Redesigning a nanobody against a Bacillaceae group-specific protein

Target sequence: MELPNGVTGFYEGNDEPPKMDSKQLKTLCFNYVKTNSGKILEVWEPREGTNFFNIEVNIQDRLFHILLNEHYPLLAFASDVTFAQINFIDEPLLSELFSSSYNVLKAEDLNNPLFVDQINNLNKAEVAQIKYWKPQRIGDVIFNFWD

Starting nanobody sequence: QVQLQESGGGLVMTGGSLRLSCAVSGRGIRYLTLAWFRQAPGKEREFVSGMRWHNGTTYSADSVKDRFTISRDKTKNTVYLQMNSLKPEDTAVYYCAASTRITYLEPREPSDFDYWGQGTQVTVSS

Here is the predicted structure of the unmutated complex.
């Protein structure tokens, strides 16, 4: 998987990539939880120190997170999110629902180590952040806590 | 990554008041859940009061909820525990703790917390 320019949220000068609108994701989540014995517990938006939206849900007594990259339609599921550590999981039914609007990433792919050929499209600011933070997994670049 | 330093402990008479402070430094403070725990001699650490930094919501143990108040000063990155109507059974070492878990849940077990201060002694005398 080759990472797109600006996926980390870092950029040079005035070259900020367009931002994703979380409204569509919130609407899909709301409609799903309404019909599936669920609840949206909290929404964290990208702010200082992260590059992703994080929607915490409880569905049929399972608590997990739906993560969306701030700049690209890259979406993932997590069983647990702590500062700088994400436990990625798969949610096959939700993956099917979201796949028409988003690129739903598999936990297996997100847990893969980061290789040099995956960062060829990243800008200099992003490469500098990777050299500093030394992320171990592809998922740590796409969903980061870099400030 | 996160450092916690308590202060404000001491000796106080039954019925008195005391305010503990916990200075918080490091990265990701806005995502933390901050809590006070206490440990009396021969007992396990027990939860006292907790607060989510980002929105200031609080939760407390039933035994103290009418007497103790957790709060924060965002400009000083400091968490407080205001303890009123103190009783001898409140005598303990009080610990500030931080959880990095980003969740709506209310963690109450010591194992839920990743960072701990050194503790400050509170002694309530009759």
């Amino acid at each position: 998987m080759e990472l797109p320019n600006g996926v980390t949220g870092f950029y040079e000068g005035n070259d900020e990539p367009p931002k994703m609108d979380s409204k569509q994701l919130k609407t899909l989540c709301f409609n799903y939880v309404k019909t599936n014995s669920g609840k949206i517990l909290e929404v964290w938006e990208p702010r200082e120190g992260t590059n992703f939206f994080n929607i915490e849900v409880n569905i049929q007594d399972r608590l997990f997170h739906i993560l969306l990259n701030e700049h690209y339609p890259l979406l993932a599921f997590a069983s647990d999110v702590t500062f700088a550590q994400i436990n990625f999981i798969d949610e096959p039914l939700l993956s099917e629902l979201f796949s028409s609007s988003y690129n739903v990433l598999k936990a297996e792919d997100l847990n893969n180590p980061l290789f040099v050929d995956q960062i060829n499209n990243l800008n200099k600011a992003e490469v500098a952040q990777i050299k500093y933070w030394k992320p171990q997994r592809i998922g740590d670049v796409i969903f980061n806590f870099w400030d | 990554q996160v450092q916690l330093q308590e202060s404000g402990g001491g000796l106080v008479m039954t019925g008195g008041s005391l305010r503990l402070s916990c200075a918080v430094s490091g990265r990701g403070i806005r995502y933390l859940t901050l809590a006070w725990f206490r440990q009396a001699p021969g007992k396990e650490r027990e939860f006292v009061s907790g607060m989510r930094w980002h929105n200031g919501t609080t939760y407390s143990a039933d035994s103290v909820k009418d007497r103790f108040t957790i709060s924060r000063d965002k400009t000083k990155n400091t968490v407080y525990l205001q303890m009123n109507s103190l009783k001898p059974e409140d005598t303990a070492v009080y610990y500030c703790a931080a959880s990095t878990r980003i969740t709506y849940l209310e963690p109450r077990e010591p194992s839920d917390f990743d960072y701990w201060g050194q503790g400050t002694q509170v002694t309530v005398s009759s």

The site on the group-specific protein combines strand residues (L41 to W44, E56, L63, D80 to T82), loop residues (E45 to T50, F83, F145, D147) and the helical W133. It mixes hydrophobic and acidic side chains with the basic R47. The 126-residue nanobody initially meets it through CDR1 and CDR3. Numbering is sequential along each chain and follows no antibody scheme.

All structures and binding outcomes here are computer predictions, with nothing measured. Each variant is built from and compared with the template, the best design so far.

1. The replacement L105Y, in CDR3, is predicted to underperform the template by a wide margin. The leucine packs against target L63, whereas the tyrosine variant yields no reliable pose. A larger ring with a polar tip may be a poor fit for this aliphatic contact. L105 stays.

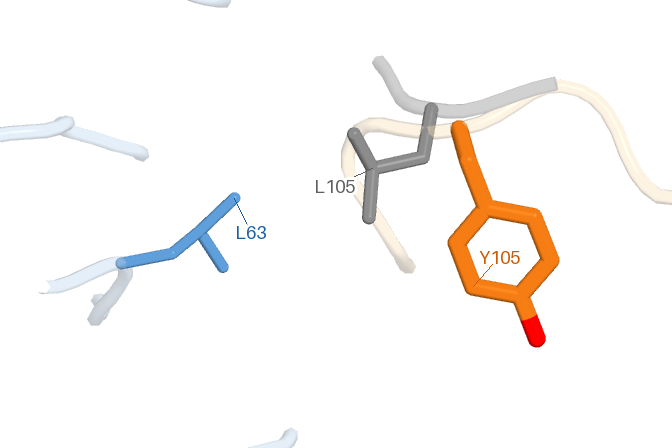
L105Y beside target L63, with the old side chain in gray, the new one in orange and target residues in blue. Dashes in these pictures mark polar contacts in a single prediction; a bond that most other predictions lack is treated as absent in the text.

2. The predicted effect of G28L, in CDR1, is an improvement in binding. Glycine only grazes target F83, while leucine rests against G49, F83 and F145, probably filling a hydrophobic space. The surrounding contacts also shift: binder R27 trades packing on F83 for packing on D147, Y31 reaches W44, L32 reaches F83, and T100 loses its backbone hydrogen bond to F83. This variant becomes the template.

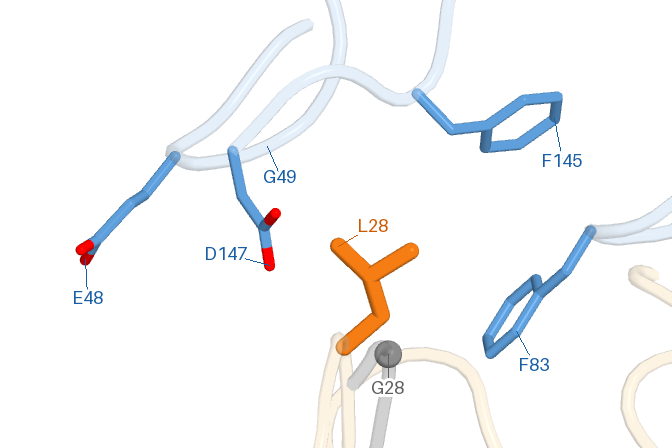
G28L with target E48, G49, F83, F145 and D147.

3. Consider R30H, also in CDR1: this variant is expected to bind the target better. The arginine lies against target R47, placing like charges together, while the largely neutral histidine makes no persistent contact in this model. The gain therefore seems to come from relieving repulsion. H30 is carried forward.

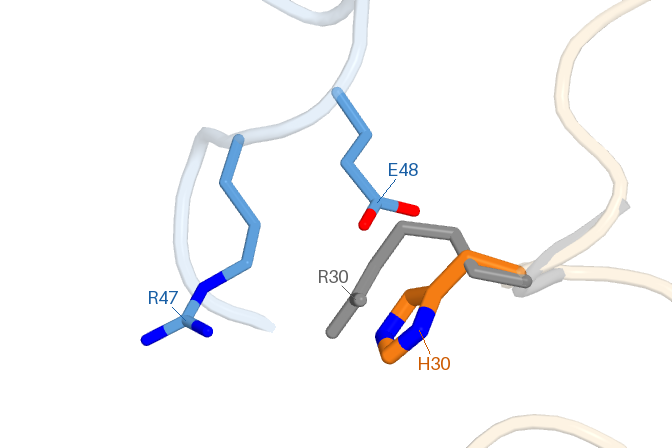
R30H near target R47 and E48.

4. H54R, in CDR2, falls far below the template in predicted binding. In the template, the histidine hydrogen-bonds to target E42 and packs against E42 and W44. Arginine forms a salt bridge with E42 and still touches W44, but packing on E42 is lost, as is that of binder R101 on D80. The new charge pair apparently cannot make up for the fit of the compact ring. H54 stays.

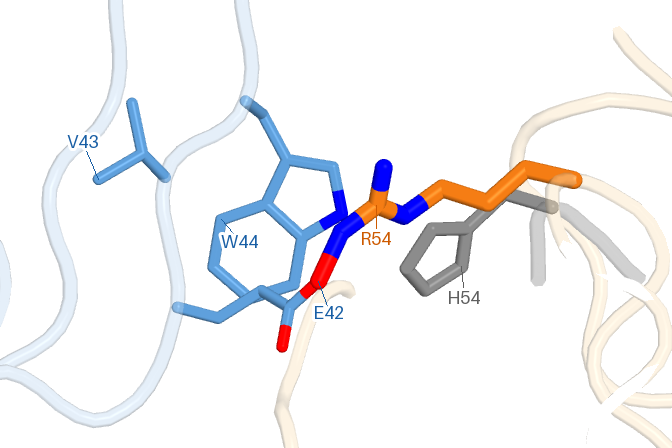
H54R with target E42, V43 and W44.

5. For R101H, in CDR3, the computed effect on binding is a large reduction. The arginine packs against target D80 and T82 and forms a salt bridge with D80. With histidine, which is shorter and mostly uncharged, the complex cannot be modelled with confidence. The replacement that helps beside a basic target residue thus seems costly beside an acidic one. R101 is retained.

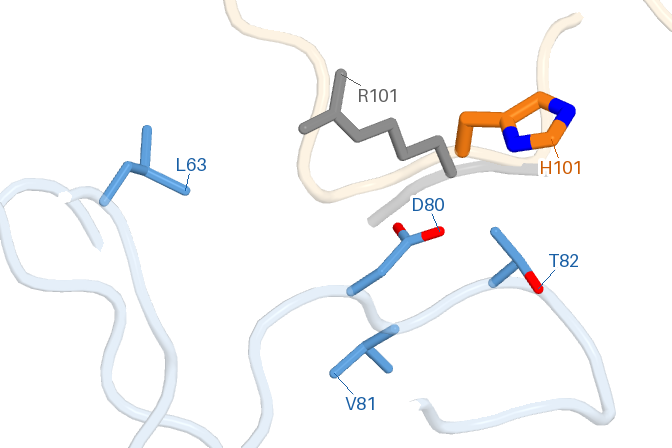
R101H with target L63, D80, V81 and T82.

6. The L28S variant is predicted to bind much more weakly. Serine keeps the contact with target F83 and adds a hydrogen bond to D147, but gives up leucine's packing on G49 and F145. An added polar bond seems a poor exchange for that nonpolar surface, and L28 remains.

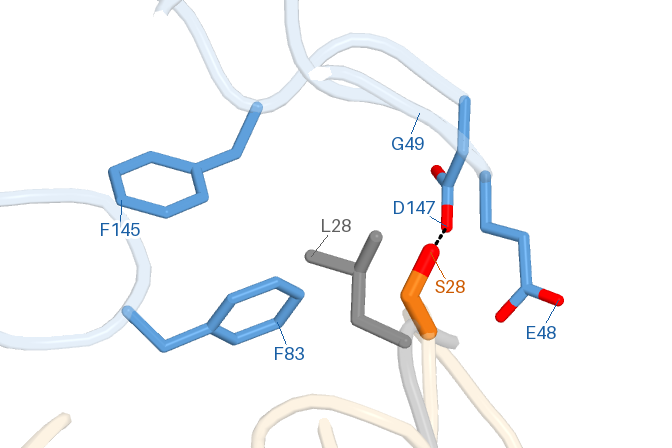
L28S with target E48, G49, F83, F145 and D147.

7. Y104W, in CDR3, underperforms the template in the prediction. Both residues pack against target L41 and hydrogen-bond to E56 through the backbone, so the contacts do not explain the decline. Y104 is kept.

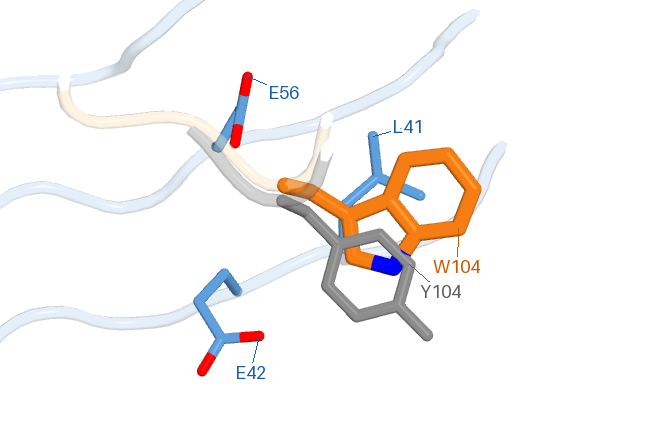
Y104W with target L41, E42 and E56.

8. The predicted effect of R101N is a steep drop in binding. No dependable pose emerges to replace arginine's contacts with target D80 and T82. Asparagine can donate hydrogen bonds but, like histidine, lacks the reach and steady positive charge that probably matter here. The template is unchanged.

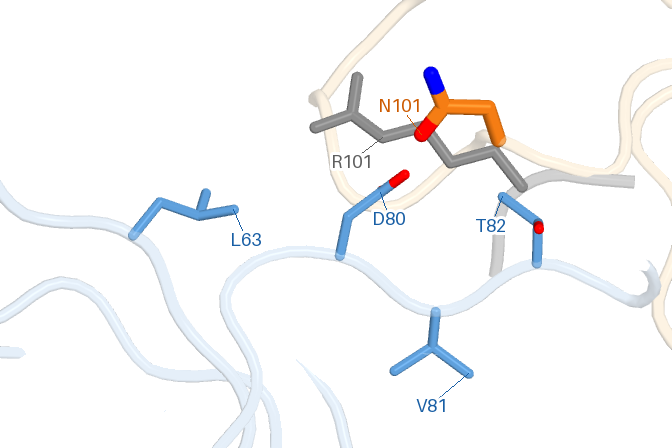
R101N, overlaid on the earlier design's pose, with target L63, D80, V81 and T82.

9. Next, the L28F variant is expected to bind the target far worse. Phenylalanine touches F83 but loses G49 and F145, so hydrophobicity alone appears insufficient. Taken with glycine and serine, this suggests a space suited to leucine's intermediate size and branched shape. L28 stays.

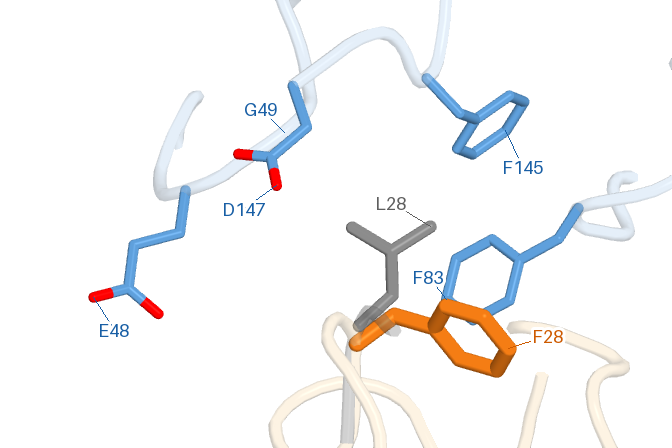
L28F with target E48, G49, F83, F145 and D147.

10. R27K, in CDR1, is predicted to outperform the template. Arginine packs against target W133, hydrogen-bonds to the F145 backbone and forms a salt bridge with D147. Lysine instead pairs with E48, packing against both E48 and D147. Framework residue Q1 takes over the vacated contacts, touching W133 and hydrogen-bonding to the F145 backbone and D147. Binder L28 loses its packing on F145, and I102 its packing on F83. The benefit may come from engaging E48 while Q1 covers arginine's former partners. This variant becomes the template.

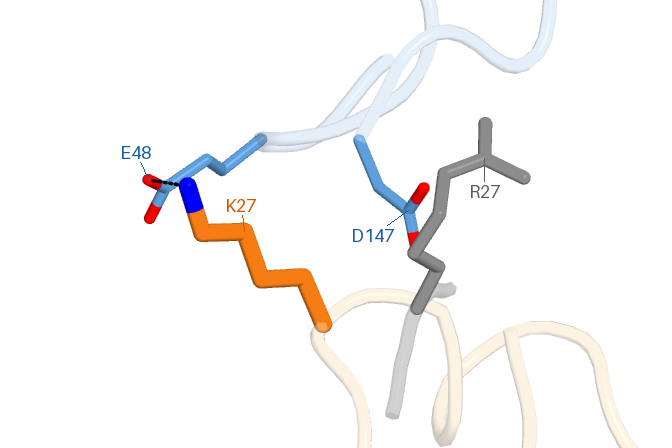
R27K with target E48 and D147, the old binder overlaid on the new pose.

11. The computed effect of T100N, in CDR3, is a reduction in binding. Both residues pack against target F83, and the asparagine variant restores the backbone hydrogen bond to it. Binder I102 also regains F83, while Q1 loses W133. That loss may contribute, but these mixed changes offer no clear explanation. T100 is retained.

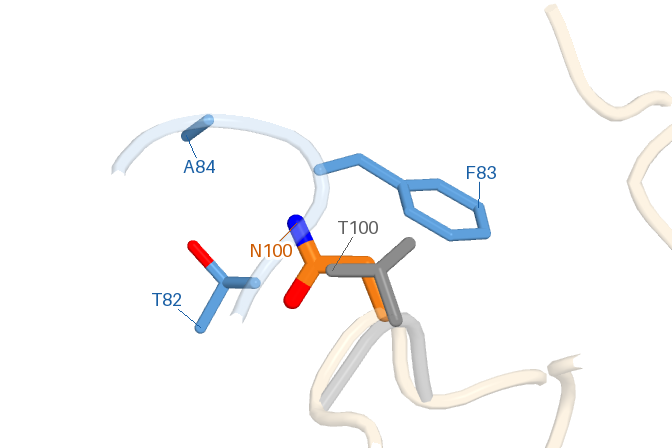
T100N with target T82, F83 and A84.

12. The H54K variant is predicted to bind much less well. Histidine hydrogen-bonds to target E42 and lies against W44, whereas lysine leaves the binder without a credible pose. As with arginine, a long, flexible cation seems unable to stand in for the ring, despite the nearby acid. H54 remains.

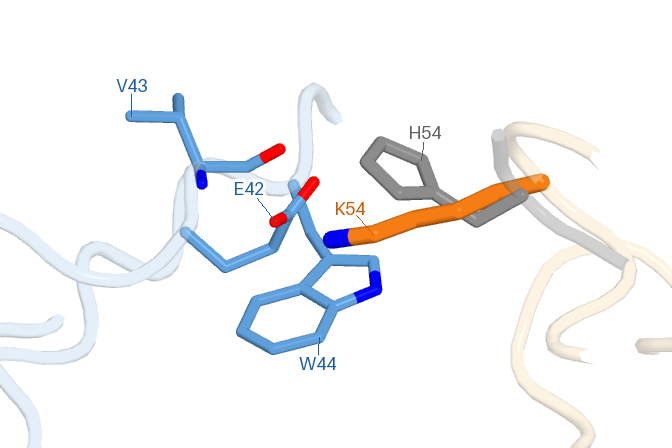
H54K, overlaid on the earlier design's pose, with target E42, V43 and W44.

13. T103A, in CDR3, trails the template by far in predicted binding. Threonine hydrogen-bonds to target E56, and the alanine variant cannot be placed reliably on the target. Alanine lacks both threonine's hydroxyl and its branching methyl, and the hydroxyl is the likelier loss to matter. T103 stays.

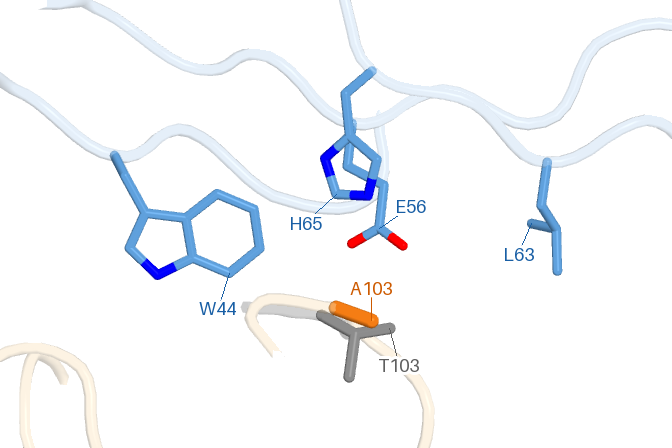
T103A with target W44, E56, L63 and H65.

14. The predicted effect of T103S is roughly neutral. Serine preserves the hydrogen bond to target E56. Set beside alanine, this suggests that the hydroxyl is needed and the methyl is dispensable. With no clear gain, the template keeps threonine.

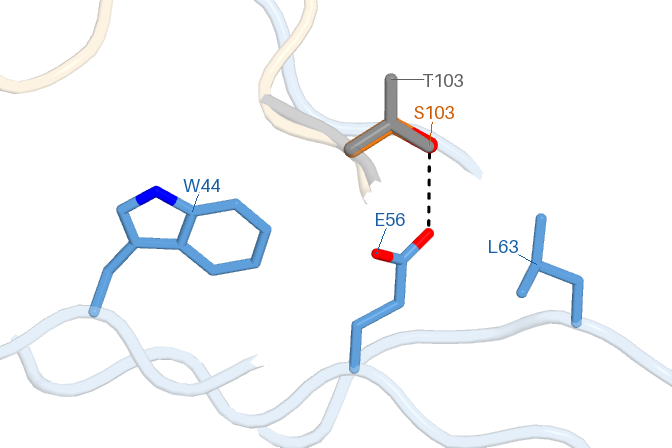
T103S with target W44, E56 and L63.

15. H54R, now made on the template carrying K27, is expected to bind far worse. This time no trustworthy pose replaces histidine's hydrogen bond to target E42 and packing on W44. The result agrees with both earlier replacements here and again suggests that shape counts for more than charge. H54 is kept.

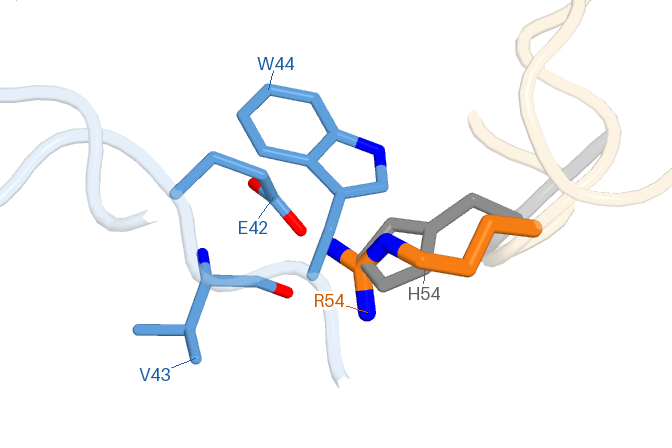
H54R, overlaid on the earlier design's pose, with target E42, V43 and W44.

The best design overall carries R27K, G28L and R30H, all in CDR1. Its interface is modelled with confidence, and its predicted binding is far better than that of the starting nanobody.

Final nanobody sequence: QVQLQESGGGLVMTGGSLRLSCAVSGKLIHYLTLAWFRQAPGKEREFVSGMRWHNGTTYSADSVKDRFTISRDKTKNTVYLQMNSLKPEDTAVYYCAASTRITYLEPREPSDFDYWGQGTQVTVSS

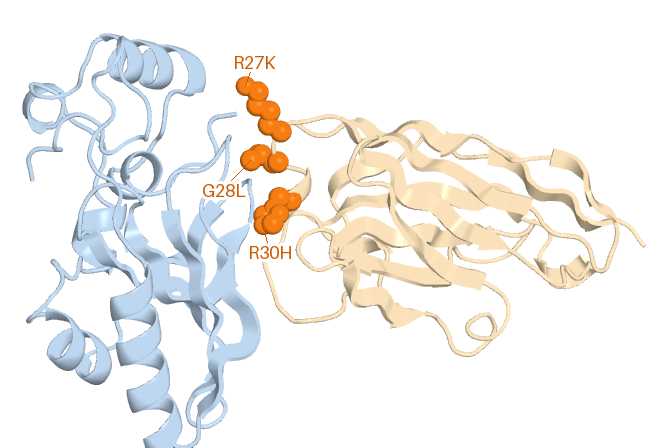
The final complex, with the target in pale blue, the binder in pale orange and side chains that differ from the start as orange spheres.

In CDR1, the predictions favor lysine at 27 to pair with target E48, which leaves W133, F145 and D147 open to binder Q1. Position 28 suits leucine, packed against G49 and F83, rather than a small, polar or aromatic residue. Position 30 does better without a positive charge facing R47, and in the final model its histidine packs against and hydrogen-bonds to that arginine. Binder Y31 contacts W44, R47, T50 and F83, though it was never varied.

In CDR2, the models prefer histidine at 54 against target E42 and W44. In CDR3, they favor threonine at 100 beside F83, arginine at 101 for D80, a small hydroxyl side chain at 103 for E56, tyrosine at 104 against L41 and leucine at 105 against L63. Binder I102, also unvaried, packs against W44, V81 and F145. The predictions argue against long cations at 54, shorter neutral residues at 101, loss of the hydroxyl at 103 and bulkier side chains at 104 or 105.